# Designing a minibinder for a Gnk2-homologous domain

A phenylalanine, aromatic and greasy, sits on a strand between an arginine and a serine at the site studied here. The target is the Gnk2-homologous domain of putative cysteine-rich repeat secretory protein 5 from Arabidopsis thaliana.

Target sequence: DVPSTARFSTGNSLDSPQFFSQTLLEKLDALILRASLSSSLPVPYFVDDQQHVTQLEGSYDLHAMVQCSPDLDPRNCTVCLRLAVQRLSGCCSHAQFARIFYTKCLITYEISAL

Starting minibinder, 81 residues: SKNKEKAEELKKLLEEAKKIEEPSYESVKKIAEKLADILRKYGKKVDMEIDYKYDLEFAKFLGSVIKQLIEDEIKKAEAKL

All structures and outcomes here come from computer predictions, and none is measured. Each mutant is made from, and compared with, the baseline, meaning the best design so far. The first baseline is the starting design, which cannot be placed reliably on the target.

## The binder's strand and the approach to its third helix

Is the Met48→Phe mutant predicted to strengthen or weaken binding? To weaken it. The edit puts a rigid ring in place of a flexible side chain on the binder's strand. Neither version docks convincingly, so contacts cannot explain the drop.

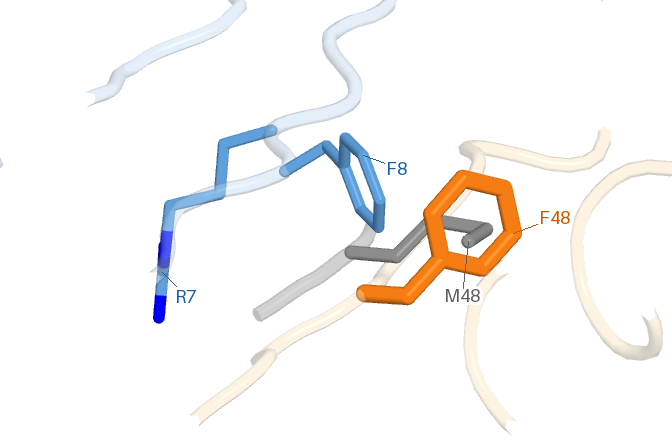
Met48→Phe near target Arg7 and Phe8, with the old binder overlaid on the new placement, the old side chain gray, the new one orange and target residues blue. In every panel, a dashed line is a polar contact in that particular model; the text goes by what most predictions agree on, which may be fewer bonds.

Would the Asp55→Tyr mutant outcompete the baseline? No, it is predicted to lose. A small acid in a binder loop becomes a large aromatic, and the placement stays too uncertain to show why this hurts.

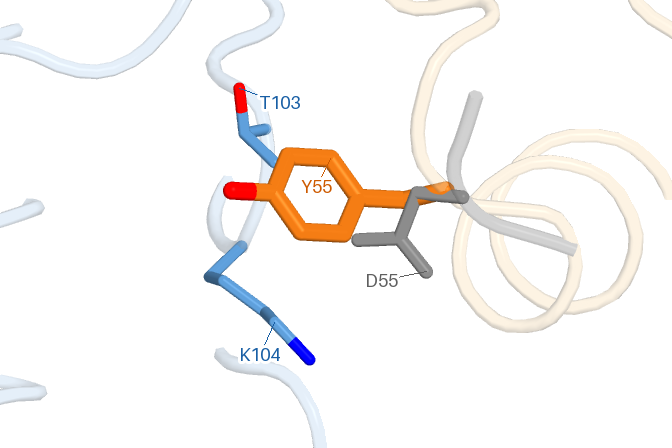
Asp55→Tyr near target Thr103 and Lys104, with the old binder overlaid on the new placement.

Is the Asp51→Thr mutant's predicted binding stronger or weaker? Neither; it is about equal. Threonine generally suits a strand better than aspartate does, but no dependable interface emerges.

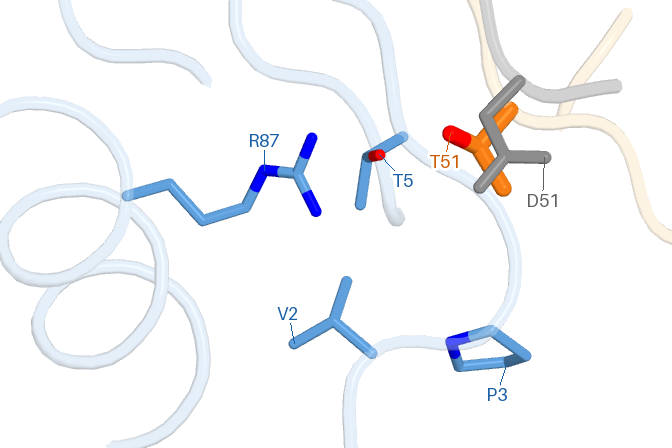
Asp51→Thr with target Val2, Pro3, Thr5 and Arg87.

Is the Phe58→Tyr mutant predicted to be the better binder? No, it is predicted to be worse. The edit adds a hydroxyl to a ring on the third helix, with no trustworthy contacts to compare. The starting design remains the baseline.

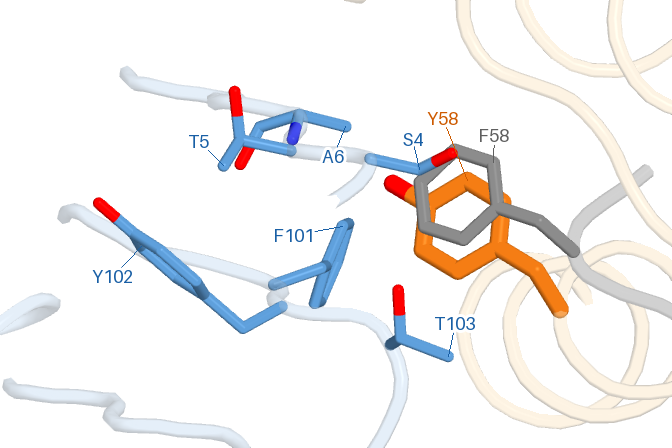
Phe58→Tyr with target Ser4, Thr5, Ala6, Phe101, Tyr102 and Thr103.

## The third helix and the loop before the strand

What does the mutant combining Lys44→Gln, Val65→Gln and Leu69→Ile do to binding? It greatly enhances predicted binding, and a defined interface appears. In the loop, Gln44 hydrogen-bonds to target Thr10. On the helix, Gln65 hydrogen-bonds to target Arg99 and lies against target Phe101, while Ile69 rests on target Phe8.

Amides facing polar groups and a hydrocarbon facing a ring are sensible matches, though the gain cannot be assigned to any single edit. All three carry forward into the new baseline.

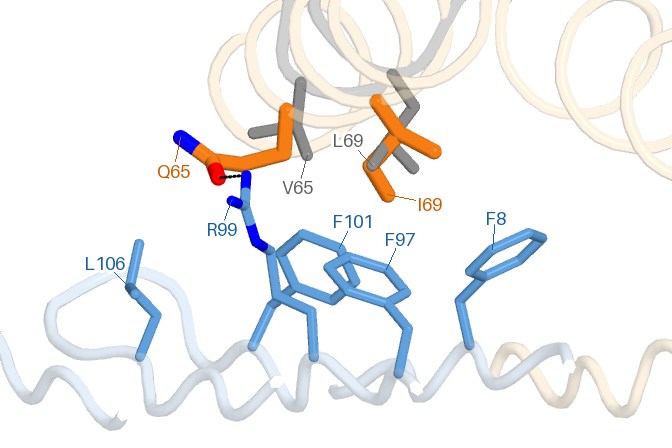
Leu69→Ile and Val65→Gln with target Phe8, Phe97, Arg99, Phe101 and Leu106.

Is the mutant combining Gln44→Asn, Leu62→Phe and Lys76→Phe predicted to strengthen or weaken binding? To weaken it greatly. The shorter Asn44 only grazes target Thr10, giving up the hydrogen bond. On the helix, Phe62 presses on target Ala6 and Phe101, where leucine just brushed Ala6, and Phe76 trades a salt bridge with target Glu110 for mere packing.

Binder Lys53, Asp55 and Gln65 also lose hydrogen bonds to target Ser4, Thr103 and Arg99, respectively. The added packing seems a poor exchange for these polar links, but no one edit can be blamed.

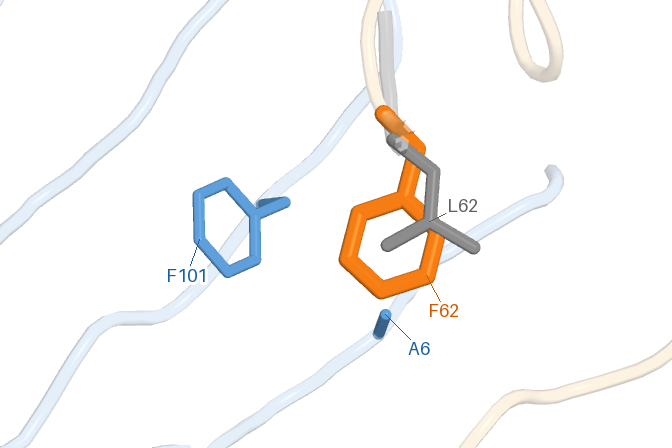
Leu62→Phe with target Ala6 and Phe101.

Would the Phe58→Trp mutant outcompete the baseline? No, it is expected to lose badly. Binder Phe58 nestles between target residues Ser4 to Ala6 and Phe101 to Thr103. Tryptophan keeps most of these neighbors but loses target Phe101 and Tyr102. Binder Asp55 and Glu57 lose their links to target Thr103, and binder Phe61 leaves target Tyr102. With tyrosine also unfavorable earlier, this space may suit nothing larger than phenylalanine.

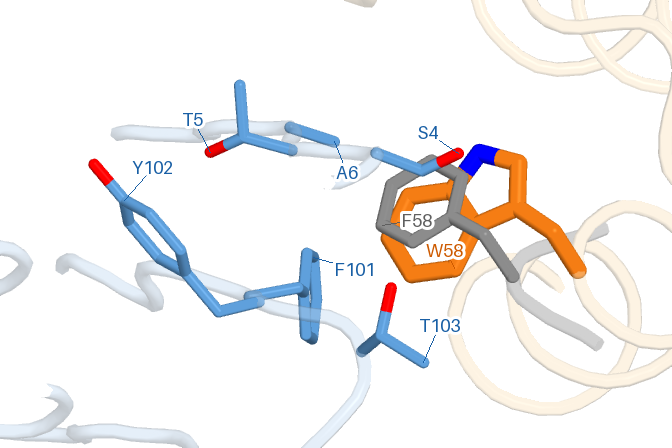
Phe58→Trp with target Ser4, Thr5, Ala6, Phe101, Tyr102 and Thr103.

Is the Gln68→Ile mutant's predicted binding stronger or weaker? Weaker. Gln68, on the helix, hydrogen-bonds to target Arg99, which isoleucine scarcely reaches. A hydrocarbon offers arginine no hydrogen-bond acceptor, and that probably accounts for the loss.

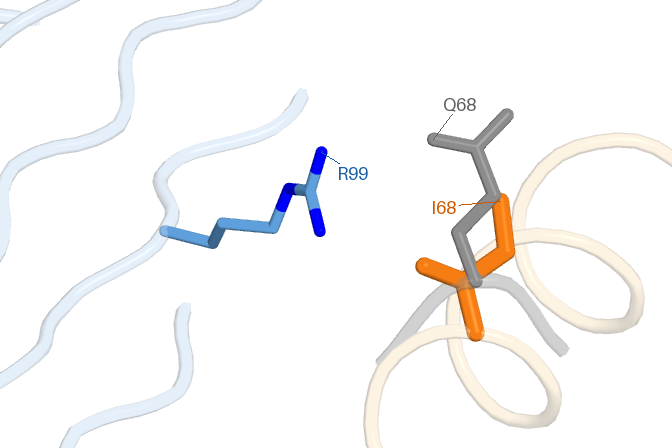
Gln68→Ile with target Arg99.

Is the Leu62→Ser mutant predicted to be the better binder? No, it is predicted to be worse. Leucine makes only glancing contact with target Ala6, and serine meets target Phe101 instead. However, binder Asp55 loses its hydrogen bond to target Thr103, and binder Phe61 leaves target Leu106. Leucine may matter chiefly for how it seats the helix.

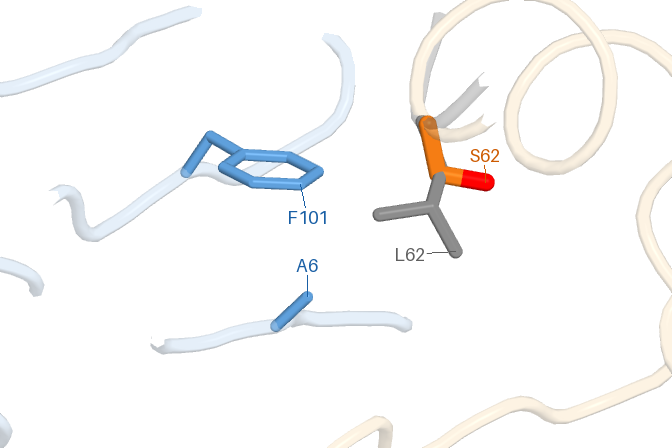
Leu62→Ser with target Ala6 and Phe101.

What does the Leu62→Tyr mutant do to binding? It reduces predicted binding. The ring lies against target Ala6 and Phe101, but binder Glu57 and Phe61 pull away from target Thr103, and Phe61 also leaves target Tyr102. Both smaller and larger replacements cost neighboring contacts, suggesting that leucine is about the size this position needs. The baseline keeps it.

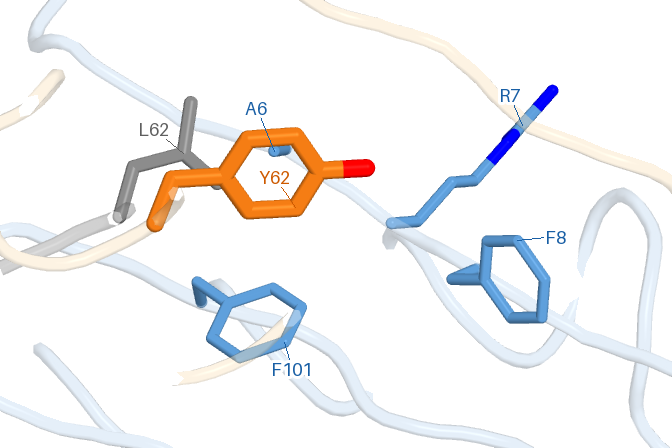
Leu62→Tyr with target Ala6, Arg7, Phe8 and Phe101.

## The paired strands and their surroundings

Is the Asp51→Val mutant predicted to strengthen or weaken binding? To strengthen it, and this becomes the baseline. Like aspartate, valine pairs backbones with target Thr5 and packs against it. It gives up a salt bridge to target Arg87, and binder Phe61 loses touch with target Leu106, so the contacts alone do not explain the gain.

Valine's preference for strands may steady the pairing. Threonine shares that preference and made little difference, but it was tried before there was a defined interface.

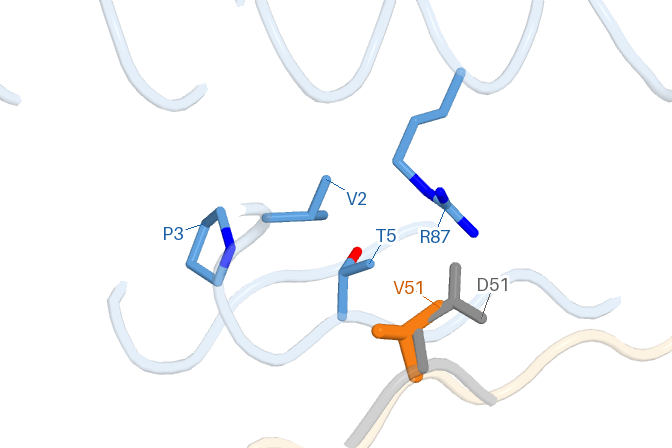
Asp51→Val with target Val2, Pro3, Thr5 and Arg87.

Would the Gln65→Ala mutant outcompete the baseline? No, it is predicted to lose by a wide margin. Alanine still touches target Phe101 but loses glutamine's hydrogen bond and packing with target Arg99.

Elsewhere, binder Leu39, Ile50 and Lys53 gain contacts with target Thr10, Ala6 and Pro3. Meanwhile, binder Glu49 loses its salt bridge to target Arg87, Val51 its packing on target Thr5, and Asp55 its hydrogen bond to target Thr103. Glutamine's reach to the arginine appears to hold the wider interface in position.

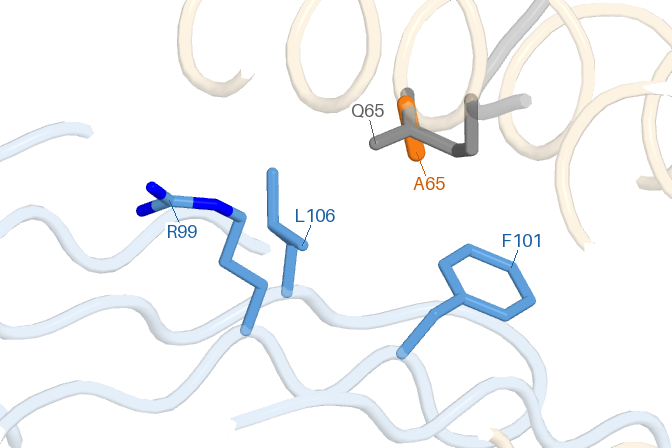
Gln65→Ala with target Arg99, Phe101 and Leu106.

Is the Asp47→Ser mutant's predicted binding stronger or weaker? Much weaker, and the binder no longer docks reliably. Asp47, on the strand, forms a salt bridge with target Arg7 and pairs backbones with target Ser9. Serine could offer the same backbone groups, so the missing negative charge is the likely cause.

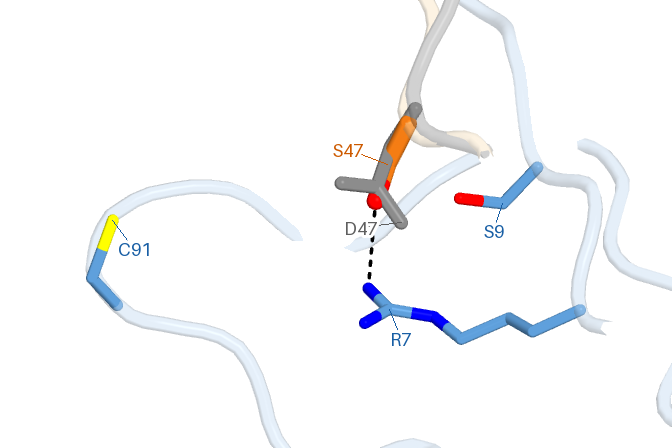
Asp47→Ser with target Arg7, Ser9 and Cys91.

Is the Ile50→His mutant predicted to be the better binder? No, it is predicted to be far worse, with no clear placement. Ile50 only skims target Thr5 and Ala6, so direct contacts explain little. A polar ring replacing a branched hydrocarbon may unsettle the binder's own strand.

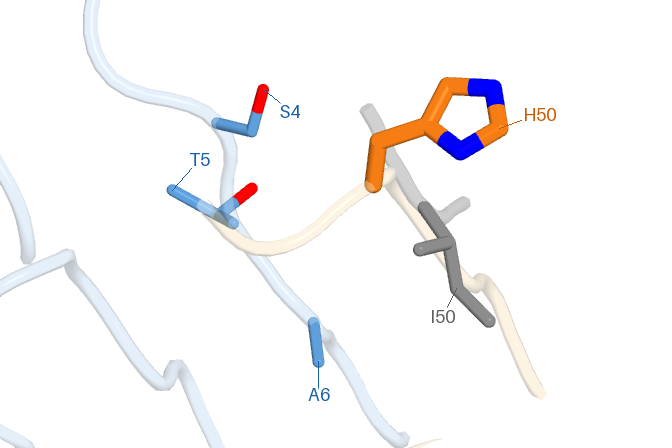
Ile50→His with target Ser4, Thr5 and Ala6.

What does the mutant combining Lys45→Ser, Phe58→Ile and Leu62→Met do to binding? It sharply reduces predicted binding, and the defined interface disappears. In the baseline, the loop backbone at Lys45 hydrogen-bonds to target Thr10 and Gly11, Phe58 bridges two stretches of the target, and Leu62 now rests on target Phe101. Losing the well-surrounded ring is a plausible cause, but these edits cannot be separated.

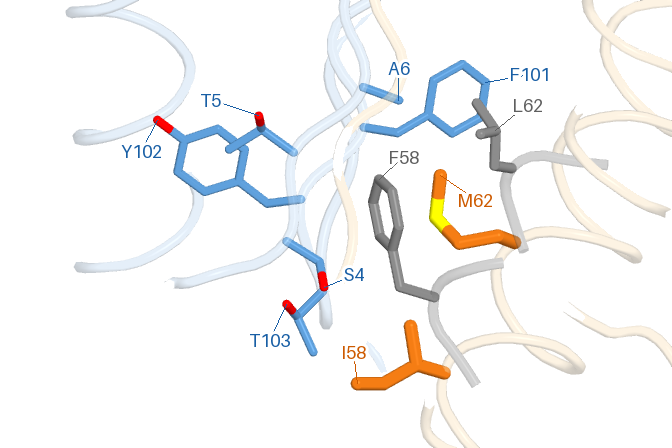
Phe58→Ile and Leu62→Met with target Ser4, Thr5, Ala6, Phe101, Tyr102 and Thr103.

Is the Lys53→Thr mutant predicted to strengthen or weaken binding? To strengthen it, and the edit is kept. Lys53, in the loop after the strand, touches target Val2 and hydrogen-bonds to target Ser4 through its own backbone. Threonine retains both contacts and adds hydrogen bonds to the Ser4 side chain and the backbone of Val2 and Ser4. Its short side chain probably holds a hydroxyl just where these groups can reach it.

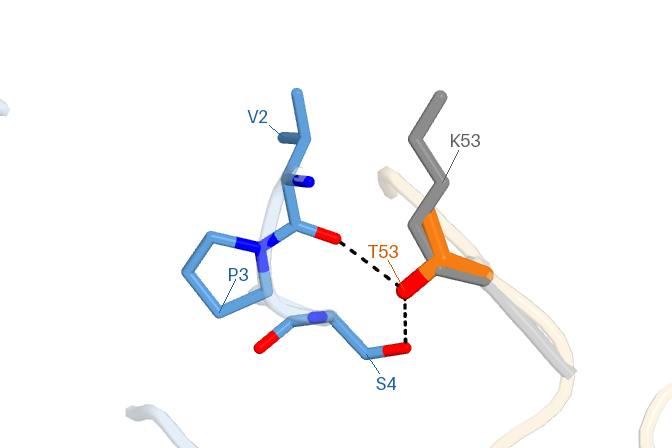
Lys53→Thr with target Val2, Pro3 and Ser4.

## The whole interface

The best design overall carries Lys44→Gln, Asp51→Val, Lys53→Thr, Val65→Gln and Leu69→Ile. It has a confidently modelled interface and is predicted to bind far better than the starting design.

Final sequence: SKNKEKAEELKKLLEEAKKIEEPSYESVKKIAEKLADILRKYGQKVDMEIVYTYDLEFAKFLGSQIKQIIEDEIKKAEAKL

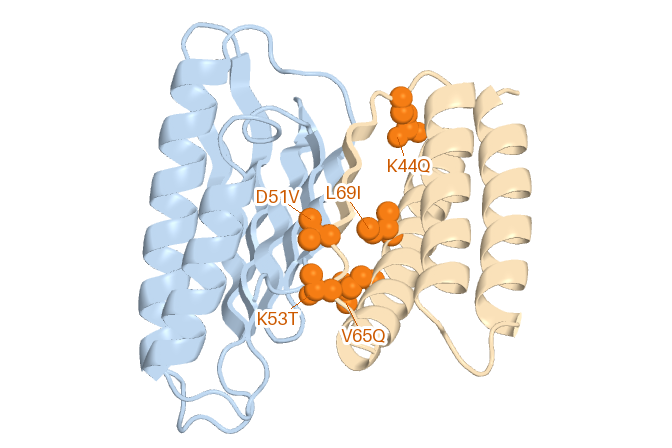
The final complex, with the target pale blue, the binder pale orange and side chains that differ from the start as orange spheres.

The predictions favor a binder strand that pairs with the target's backbone at Thr5, Arg7 and Ser9. Along it, they favor an acid at binder position 47 facing target Arg7 and branched hydrophobic residues at 50 and 51. Binder Glu49 pairs with target Arg7 and Arg87. The flanking loops supply hydrogen bonds, from Thr53 to target Val2 and Ser4, Asp55 to target Thr103, and Gln44 to target Thr10.

On the helix, the predictions favor phenylalanine at 58 and leucine at 62 against target Phe101, with glutamines at 65 and 68 reaching target Arg99. Binder Leu35, Val46, Met48 and Ile69 cover target Phe8, while binder Glu57, Asp72 and Lys76 pair with target Lys104, Arg99 and Glu110. These last contacts belong to the favored model but are not tested one by one in it.

The predictions argue against larger rings at 58, aromatic or very small residues at 62, histidine at 50, and removing the acid at 47 or the amides facing target Arg99.